Case study: a two-helix face against a four helix bundle protein

The target was a four helix bundle protein from Bacteroidota, possibly one domain of a longer chain.
Target sequence: MAKENIVRDKSFKFSVRVVKLYQYLQAQKKEFVLSKQLLRSGTSVGAMVREAEHAETKVDFKHKMGIAQKEINETIYWLELLKETDYLTHEQFESICLDATEIIKLYYLYHKNHQNKHQSKQWLITVNGQ
The binder was an 89-residue minibinder.
Starting binder sequence: MSKELKKFIEELIKEDEEAFEEAKKLVLKKKGKEEAKELLIKAAVPLHRSSMAALEEAVEKGLSEEEALELKKKIDELKEKQIEEIKEI

The two are predicted to dock like this:
Amino acid sequence: MAKENIVRDKSFKFSVRVVKLYQYLQAQKKEFVLSKQLLRSGTSVGAMVREAEHAETKVDFKHKMGIAQKEINETIYWLELLKETDYLTHEQFESICLDATEIIKLYYLYHKNHQNKHQSKQWLITVNGQ
Amino acid sequence: MSKELKKFIEELIKEDEEAFEEAKKLVLKKKGKEEAKELLIKAAVPLHRSSMAALEEAVEKGLSEEEALELKKKIDELKEKQIEEIKEI
């Protein structure tokens, strides 16, 4: 199975988990405002990965993957805020953040793999310097 | 088409405002002023980014340049208002 399928599958499963967390926050915690932001950012990740699969230019691909990375970082922030305001336990927060961290790692590998198919090794040196 | 895109962006701007106000209310109840300021700055940045990204997509889908400039001004003014509110804490 190709690596791009792995990133798509993992980001979709993360989106499903975000939807379930959204439902929990609304139904069990009666939180209706921040949970909407969490839902939007968390599910956007998978959508952007799928759009990147249809990219025909390197610029378009990098743009969509960059958006996905920013959405993951935003999702982590909303999770942190919900923990800091007692809507999530520390254990709930840690578990979901581990999933988000895995997605970030997969984005670096997916980005590198796509870049290797279309560019010289110079790009890899730049990415590793982050 | 353009009117529907504009209305969609205006709703996102309203959701940004609501999310920031809710975050502010919750954080100030539970945190000291300096920690609250740090958390609220972290909320304002991604909210502004998300609104600007949605605006960029709307332009790609046919939102007029005049409407895009109008909406960009609203998005930027909201962030400026939020930053000033944080300073007043």
Every structure and every effect on binding described here was computed by a structure prediction model, not measured.

The first variant carried A19V, V27Q, L47M and R49Q. Per the model, predicted binding relative to the baseline, here the starting design, moved sharply downward, and the baseline was kept. In that baseline, Ala19 on the binder's first helix lay against target Gln37, and Val27 made slight contact with target Leu81 and Thr85. On the second helix, Leu47 rested on target Trp78 and Arg49 on target Lys70. The model could not place the variant reliably, so no new contacts can be read. The extra bulk of valine at position 19 may have been hard to fit, but four changes came together and none can be singled out.

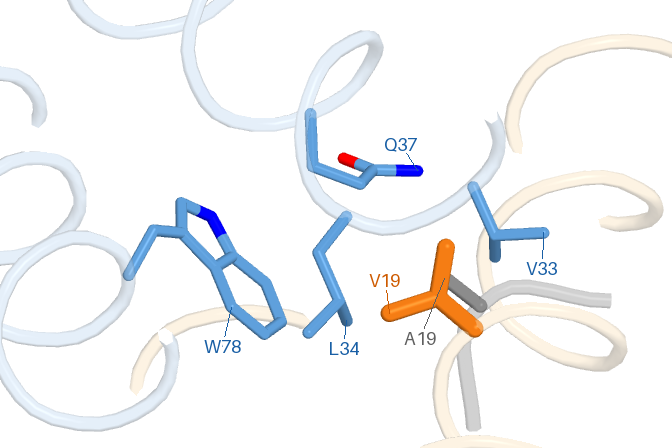
Close-up of A19V, with the old side chain gray, the new one orange, and target residues Val33, Leu34, Gln37 and Trp78 blue. Each close-up shows one of several predicted models, with close polar atoms joined by dashes; the text follows the consensus of the predictions, so the two can differ.

The second variant made one substitution, L39F. All told, it was predicted to bind the target no differently, and the baseline stayed in place. Leu39, near the start of the binder's second helix, had offered a hydrogen bond from its backbone to target Tyr77. Phe39 kept that bond, and its larger ring also reached target Glu80 and Glu84. The added contact probably brought little because much of it was with charged residues, which gain little from a nonpolar ring.

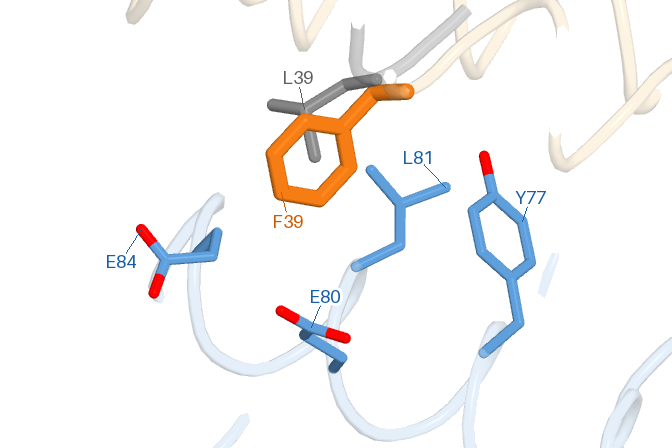
Close-up of L39F, with target residues Tyr77, Glu80, Leu81 and Glu84.

L39F then returned in company with A53V, A54P and E57Q. The complex formed by the target and this variant was likely tighter than with the baseline, by a plain margin in the prediction, and all four changes were carried forward. Phe39 now touched target Tyr77 and Leu81 as well as the two glutamates. Val53, further along the second helix, met target Ile67, which Ala53 had not reached; Pro54 touched nothing, and Gln57 only grazed target Met48 and Glu51. On the first helix, binder Glu15 and Asp16 both formed salt bridges with target Arg40. The new nonpolar contact at position 53 may have helped, but the set was tested only as a whole.

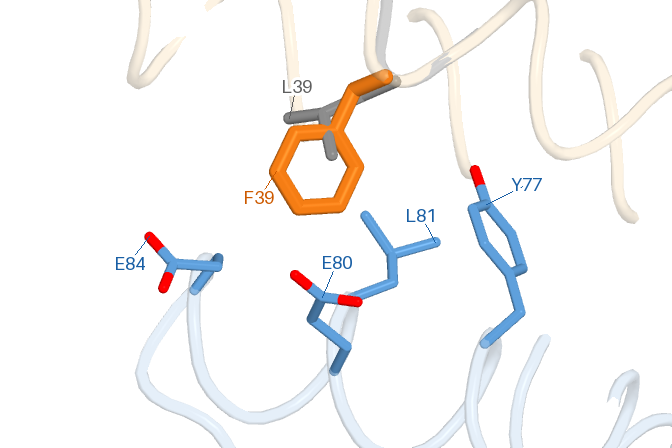
Close-up of L39F in the variant that also carried A53V, A54P and E57Q, with target residues Tyr77, Glu80, Leu81 and Glu84.

On this new baseline, the next variant tested E56D. Its predicted grip on the target was looser than before, so Glu56 was retained. Glu56, on the second helix, had hydrogen-bonded to target His63; Asp56 had no lasting contact with the target. Aspartate carries the same charge on a side chain one carbon shorter, so it probably fell short of the histidine. Binder Arg49 also moved out of its close approach to target Lys70, a relief that evidently did not make up the difference.

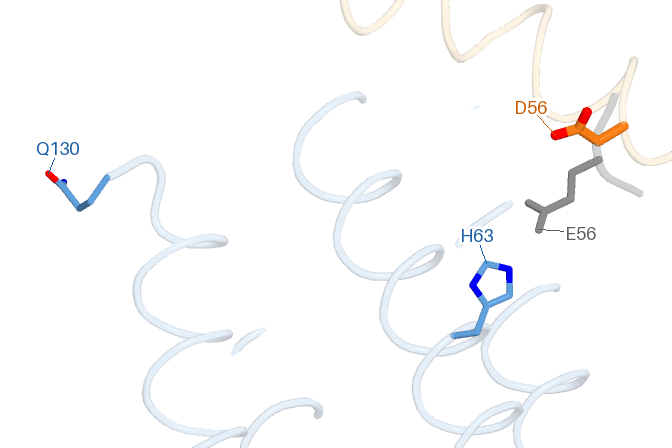
Close-up of E56D, with target residues His63 and Gln130.

L40Y came next, again alone. Introduced into this binder, it was predicted to be a setback for binding, and leucine was restored. Leu40 sat beside Phe39 on the second helix and had only a light contact with target Tyr77, which Tyr40 lost. So small a contact hardly accounts for the result. One possibility is that the larger, more polar tyrosine was poorly accommodated, though the contacts do not show this.

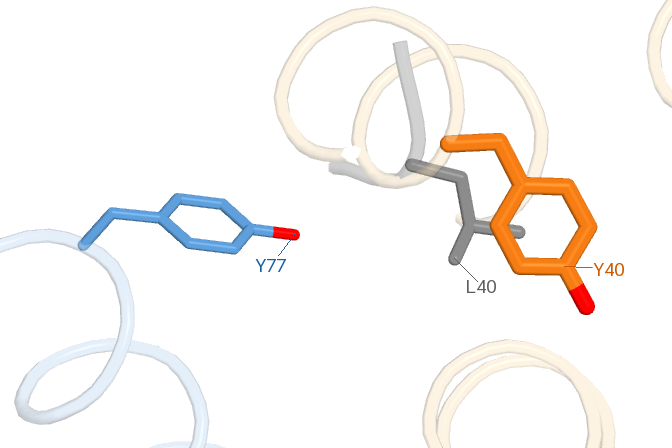
Close-up of L40Y, with target residue Tyr77.

Another variant combined E15L, D16E, E22D and L47F. Against the target, it was predicted to perform far worse than the baseline, which was left unchanged. Three of the four positions were acids on the first helix. Glu15 and Asp16 each had a salt bridge with target Arg40 and a hydrogen bond to Gln37, the one from Glu15 running through its backbone. Glu22 lay along target Val33 and Leu34, although close to the like-charged Glu31. Leu47, on the second helix, covered target Trp78. The model gave no dependable placement for the variant. Leucine at position 15 cannot pair with an arginine, which may have contributed, but the four effects cannot be separated.

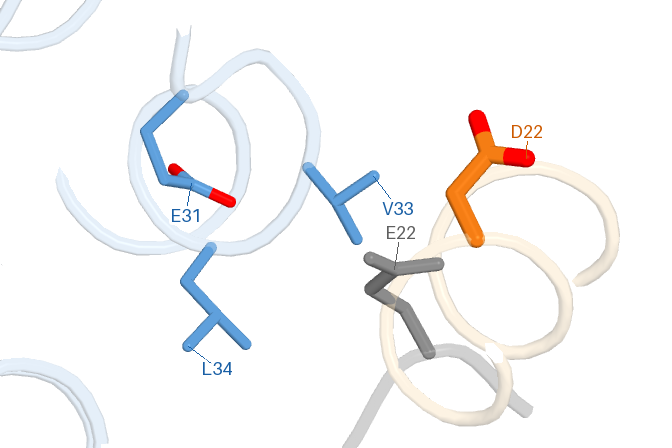
Close-up of E22D, with target residues Glu31, Val33 and Leu34.

F39I returned to position 39. Per the model, predicted binding after this substitution, relative to the baseline, moved neither up nor down, and Phe39 stayed. Isoleucine gave up the phenylalanine's side-chain contacts with target Tyr77, Glu80, Leu81 and Glu84 but kept the backbone hydrogen bond to Tyr77. That bond does not depend on which side chain is present, which may be why the site was so tolerant.

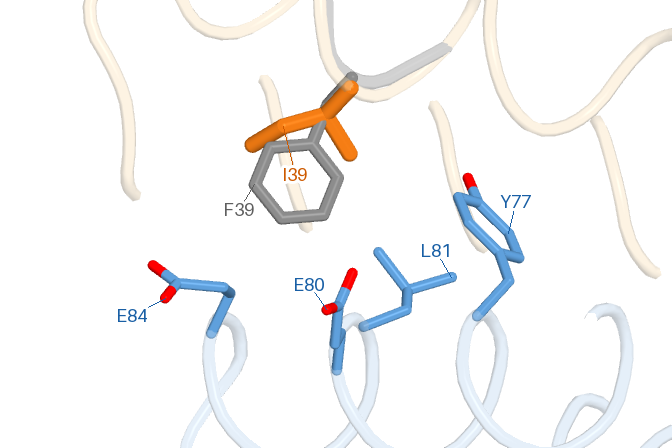
Close-up of F39I, with target residues Tyr77, Glu80, Leu81 and Glu84.

The following variant joined E15A, E22Y, L40M and R49A. All told, it was predicted to bind the target more weakly, and none of its changes was kept. Ala15 held its backbone hydrogen bond to target Gln37 but lost the salt bridge with Arg40, and the neighboring Asp16 lost its own. Tyr22 stayed against target Val33 and Leu34 and exchanged a repulsive approach to Glu31 for a hydrogen bond. Met40 still made a faint contact with Tyr77, and Ala49 still touched Lys70. The missing charge pairs with Arg40 are a plausible reason for the decline, though the variant does not isolate them.

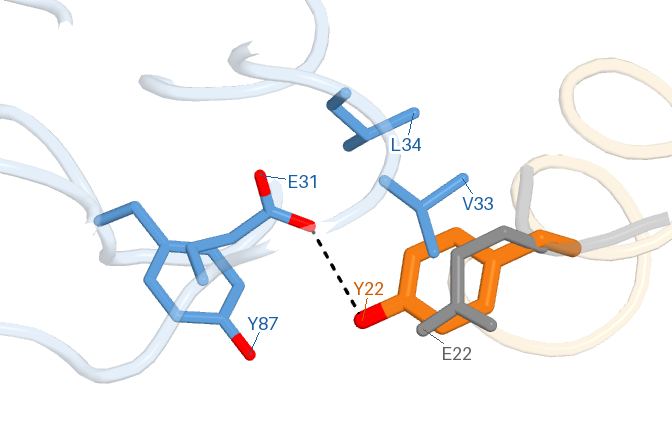
Close-up of E22Y, with target residues Glu31, Val33, Leu34 and Tyr87.

A23F, F39L, L40F and S50F were then introduced together. The complex formed by the target and this variant was likely much looser than with the baseline, according to the prediction, and the baseline stood. Ala23, on the first helix, lay lightly against target Leu34 and Leu81. Ser50, on the second, hydrogen-bonded to target Arg40 through both its side chain and its backbone. No trustworthy pose emerged for the variant. Phenylalanine is far larger than alanine or serine and cannot replace serine's side-chain hydrogen bond, so crowding or lost polarity may have played a part.

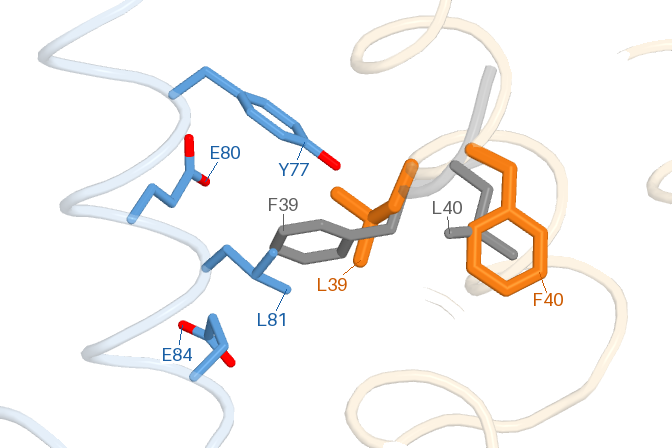
Close-up of F39L and L40F, with the variant laid onto the earlier design's pose and target residues Tyr77, Glu80, Leu81 and Glu84 shown.

The next set was L26V, K31Q, A43T and R49L. This variant's predicted grip on the target was much looser than before, and the baseline was retained. Leu26, late in the first helix, had covered target Thr85 and Tyr87. Lys31, in the loop between the helices, had formed a salt bridge with target Glu84, while Ala43 on the second helix touched Tyr77. The variant's position on the target was too uncertain to interpret. Glutamine has no charge with which to pair with Glu84, one possible factor among four.

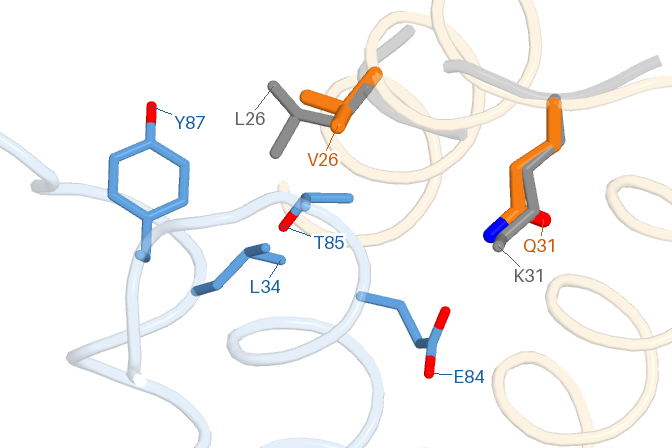
Close-up of L26V and K31Q, with the variant laid onto the earlier design's pose and target residues Leu34, Glu84, Thr85 and Tyr87 shown.

D16F, A23I, R49K and E56S made up the following variant. Introduced together, they were predicted to be a severe setback for binding, and all were dropped. Asp16 had paired with target Arg40 and hydrogen-bonded to Gln37; Glu56 had hydrogen-bonded to His63. Again the model settled on no clear arrangement. Phenylalanine at 16 could not have kept the charge pairing with Arg40, but that loss cannot be weighed apart from the other three changes.

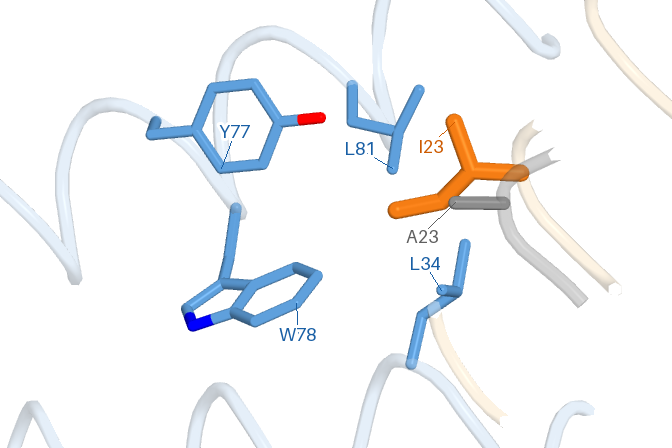
Close-up of A23I, with target residues Leu34, Tyr77, Trp78 and Leu81.

R49H was tested by itself. Against the target, the variant was predicted to perform better than the baseline, and His49 was carried forward. Arg49, midway along the second helix, had lain against target Lys70 while also setting one positive charge close to another. His49 kept the contact without the reported clash of charge. Histidine is largely uncharged near neutral pH, so eased repulsion is the likely reason.

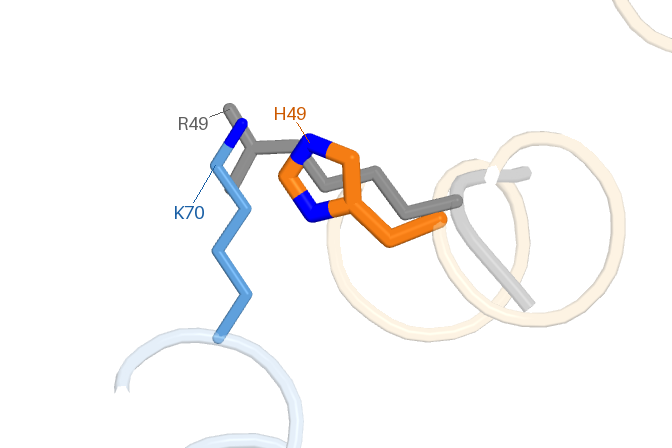
Close-up of R49H, with target residue Lys70.

G32S changed the loop between the binder's helices. Per the model, predicted binding relative to the new baseline moved neither up nor down, and glycine was kept. Neither residue had a steady contact with the target, so a small polar side chain here probably had nothing to gain or disturb.

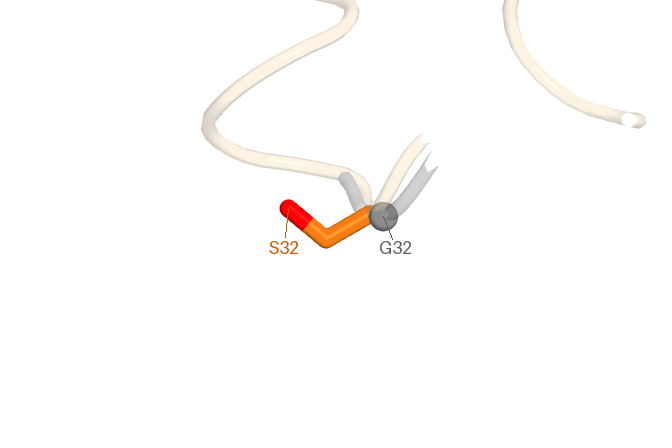
Close-up of G32S, where no target residue is close enough to be drawn.

A further variant brought together E15K, L26K, K31Y and A43I. All told, it was predicted to bind the target far more weakly, and the baseline did not change. No reliable pose was obtained. In the baseline, Glu15 paired with target Arg40 and Lys31 with target Glu84. E15K put a positive charge where a negative one had faced an arginine, so repulsion may have contributed, alongside three other changes that cannot be judged separately.

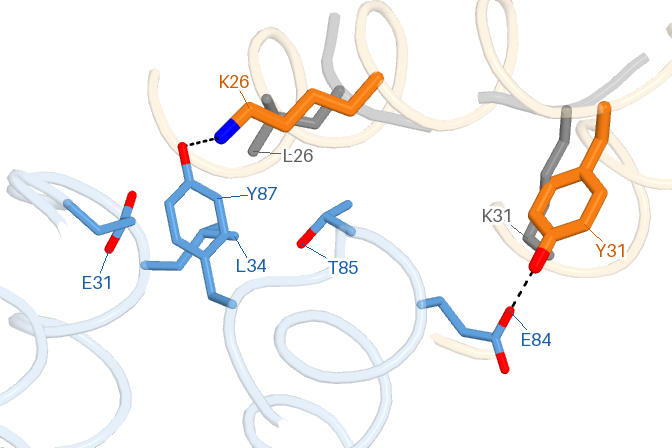
Close-up of L26K and K31Y, with target residues Glu31, Leu34, Glu84, Thr85 and Tyr87.

S50G isolated a single position on the second helix. The complex formed by the target and this variant was likely much looser than with the baseline, in the model's estimate, and serine was kept. Ser50 had hydrogen-bonded to target Gln37 and Arg40; Gly50 retained only faint contacts with Arg40, Glu71 and Glu74. The salt bridge from binder Glu15 to Arg40 disappeared as well. Glycine has no side chain to form a hydrogen bond, which probably explains at least part of the loss.

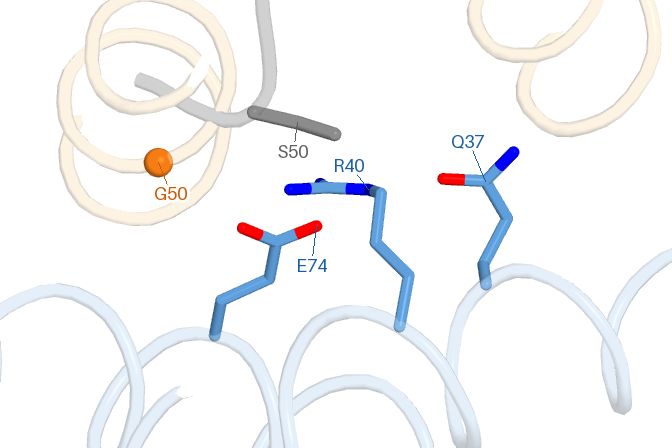
Close-up of S50G, with target residues Gln37, Arg40 and Glu74.

The last variant combined E15L, V27L, S50G and E60F. Its predicted grip on the target was looser than before, and the baseline stood. Leu15 lay against target Lys36 and Gln37 but had no salt bridge with Arg40, and Asp16 lost its bonds to Gln37 and Arg40. Leu27 made fuller contact with Leu81 and Thr85. Gly50 again lacked serine's hydrogen bonds, and Phe60 lost the salt bridge that Glu60 had made with target Lys64. The added nonpolar contacts apparently did not repay the lost polar ones, though the share of each change is unknown.

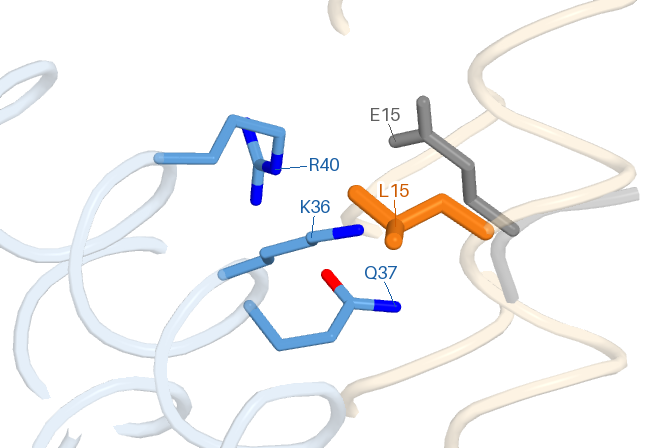
Close-up of E15L, with target residues Lys36, Gln37 and Arg40.

The best design overall was therefore the start with L39F, R49H, A53V, A54P and E57Q, predicted to bind far better than the original.
Final binder sequence: MSKELKKFIEELIKEDEEAFEEAKKLVLKKKGKEEAKEFLIKAAVPLHHSSMVPLEQAVEKGLSEEEALELKKKIDELKEKQIEEIKEI

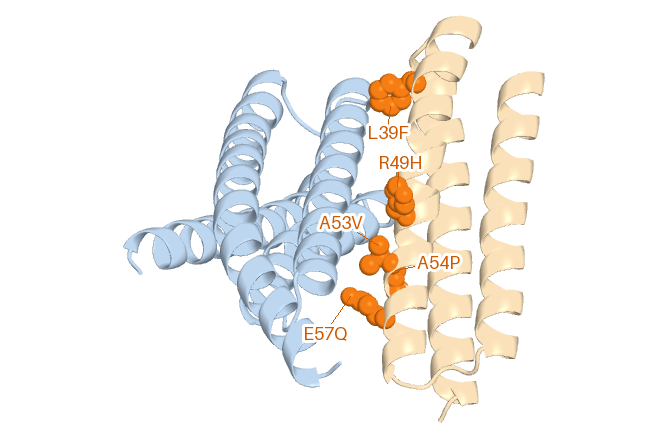
The whole final complex, with the target pale blue, the binder pale orange, and the side chains that differ from the start shown as orange spheres.

What the predictions favor for this target is a binder that answers its charges and covers its nonpolar patches with side chains of fitting size. The firmest lessons come from single substitutions. Position 50 needs serine's hydrogen bonds to Gln37 and Arg40, and glycine should be avoided. Position 56 needs glutamate's reach to His63, since aspartate did worse. Position 49, beside Lys70, favors histidine over arginine. Leucine suits position 40 better than tyrosine, for reasons the contacts leave open. Position 39 accepts leucine, isoleucine or phenylalanine about equally, and loop position 32 accepts glycine or serine.

Other lessons are more tentative, because the changes came in groups. Acids at 15 and 16 suit Arg40, a lysine at 31 suits Glu84, and a glutamate at 60 suits Lys64; removing or reversing these charges featured only in variants that lost ground. Leucines at 26 and 47 cover Thr85, Tyr87 and Trp78, and the small alanines at 19, 23 and 43 are best left alone, as larger replacements appeared only in failing sets. Valine at 53, facing Ile67, arrived in a successful group and is a reasonable choice, not a proven cause.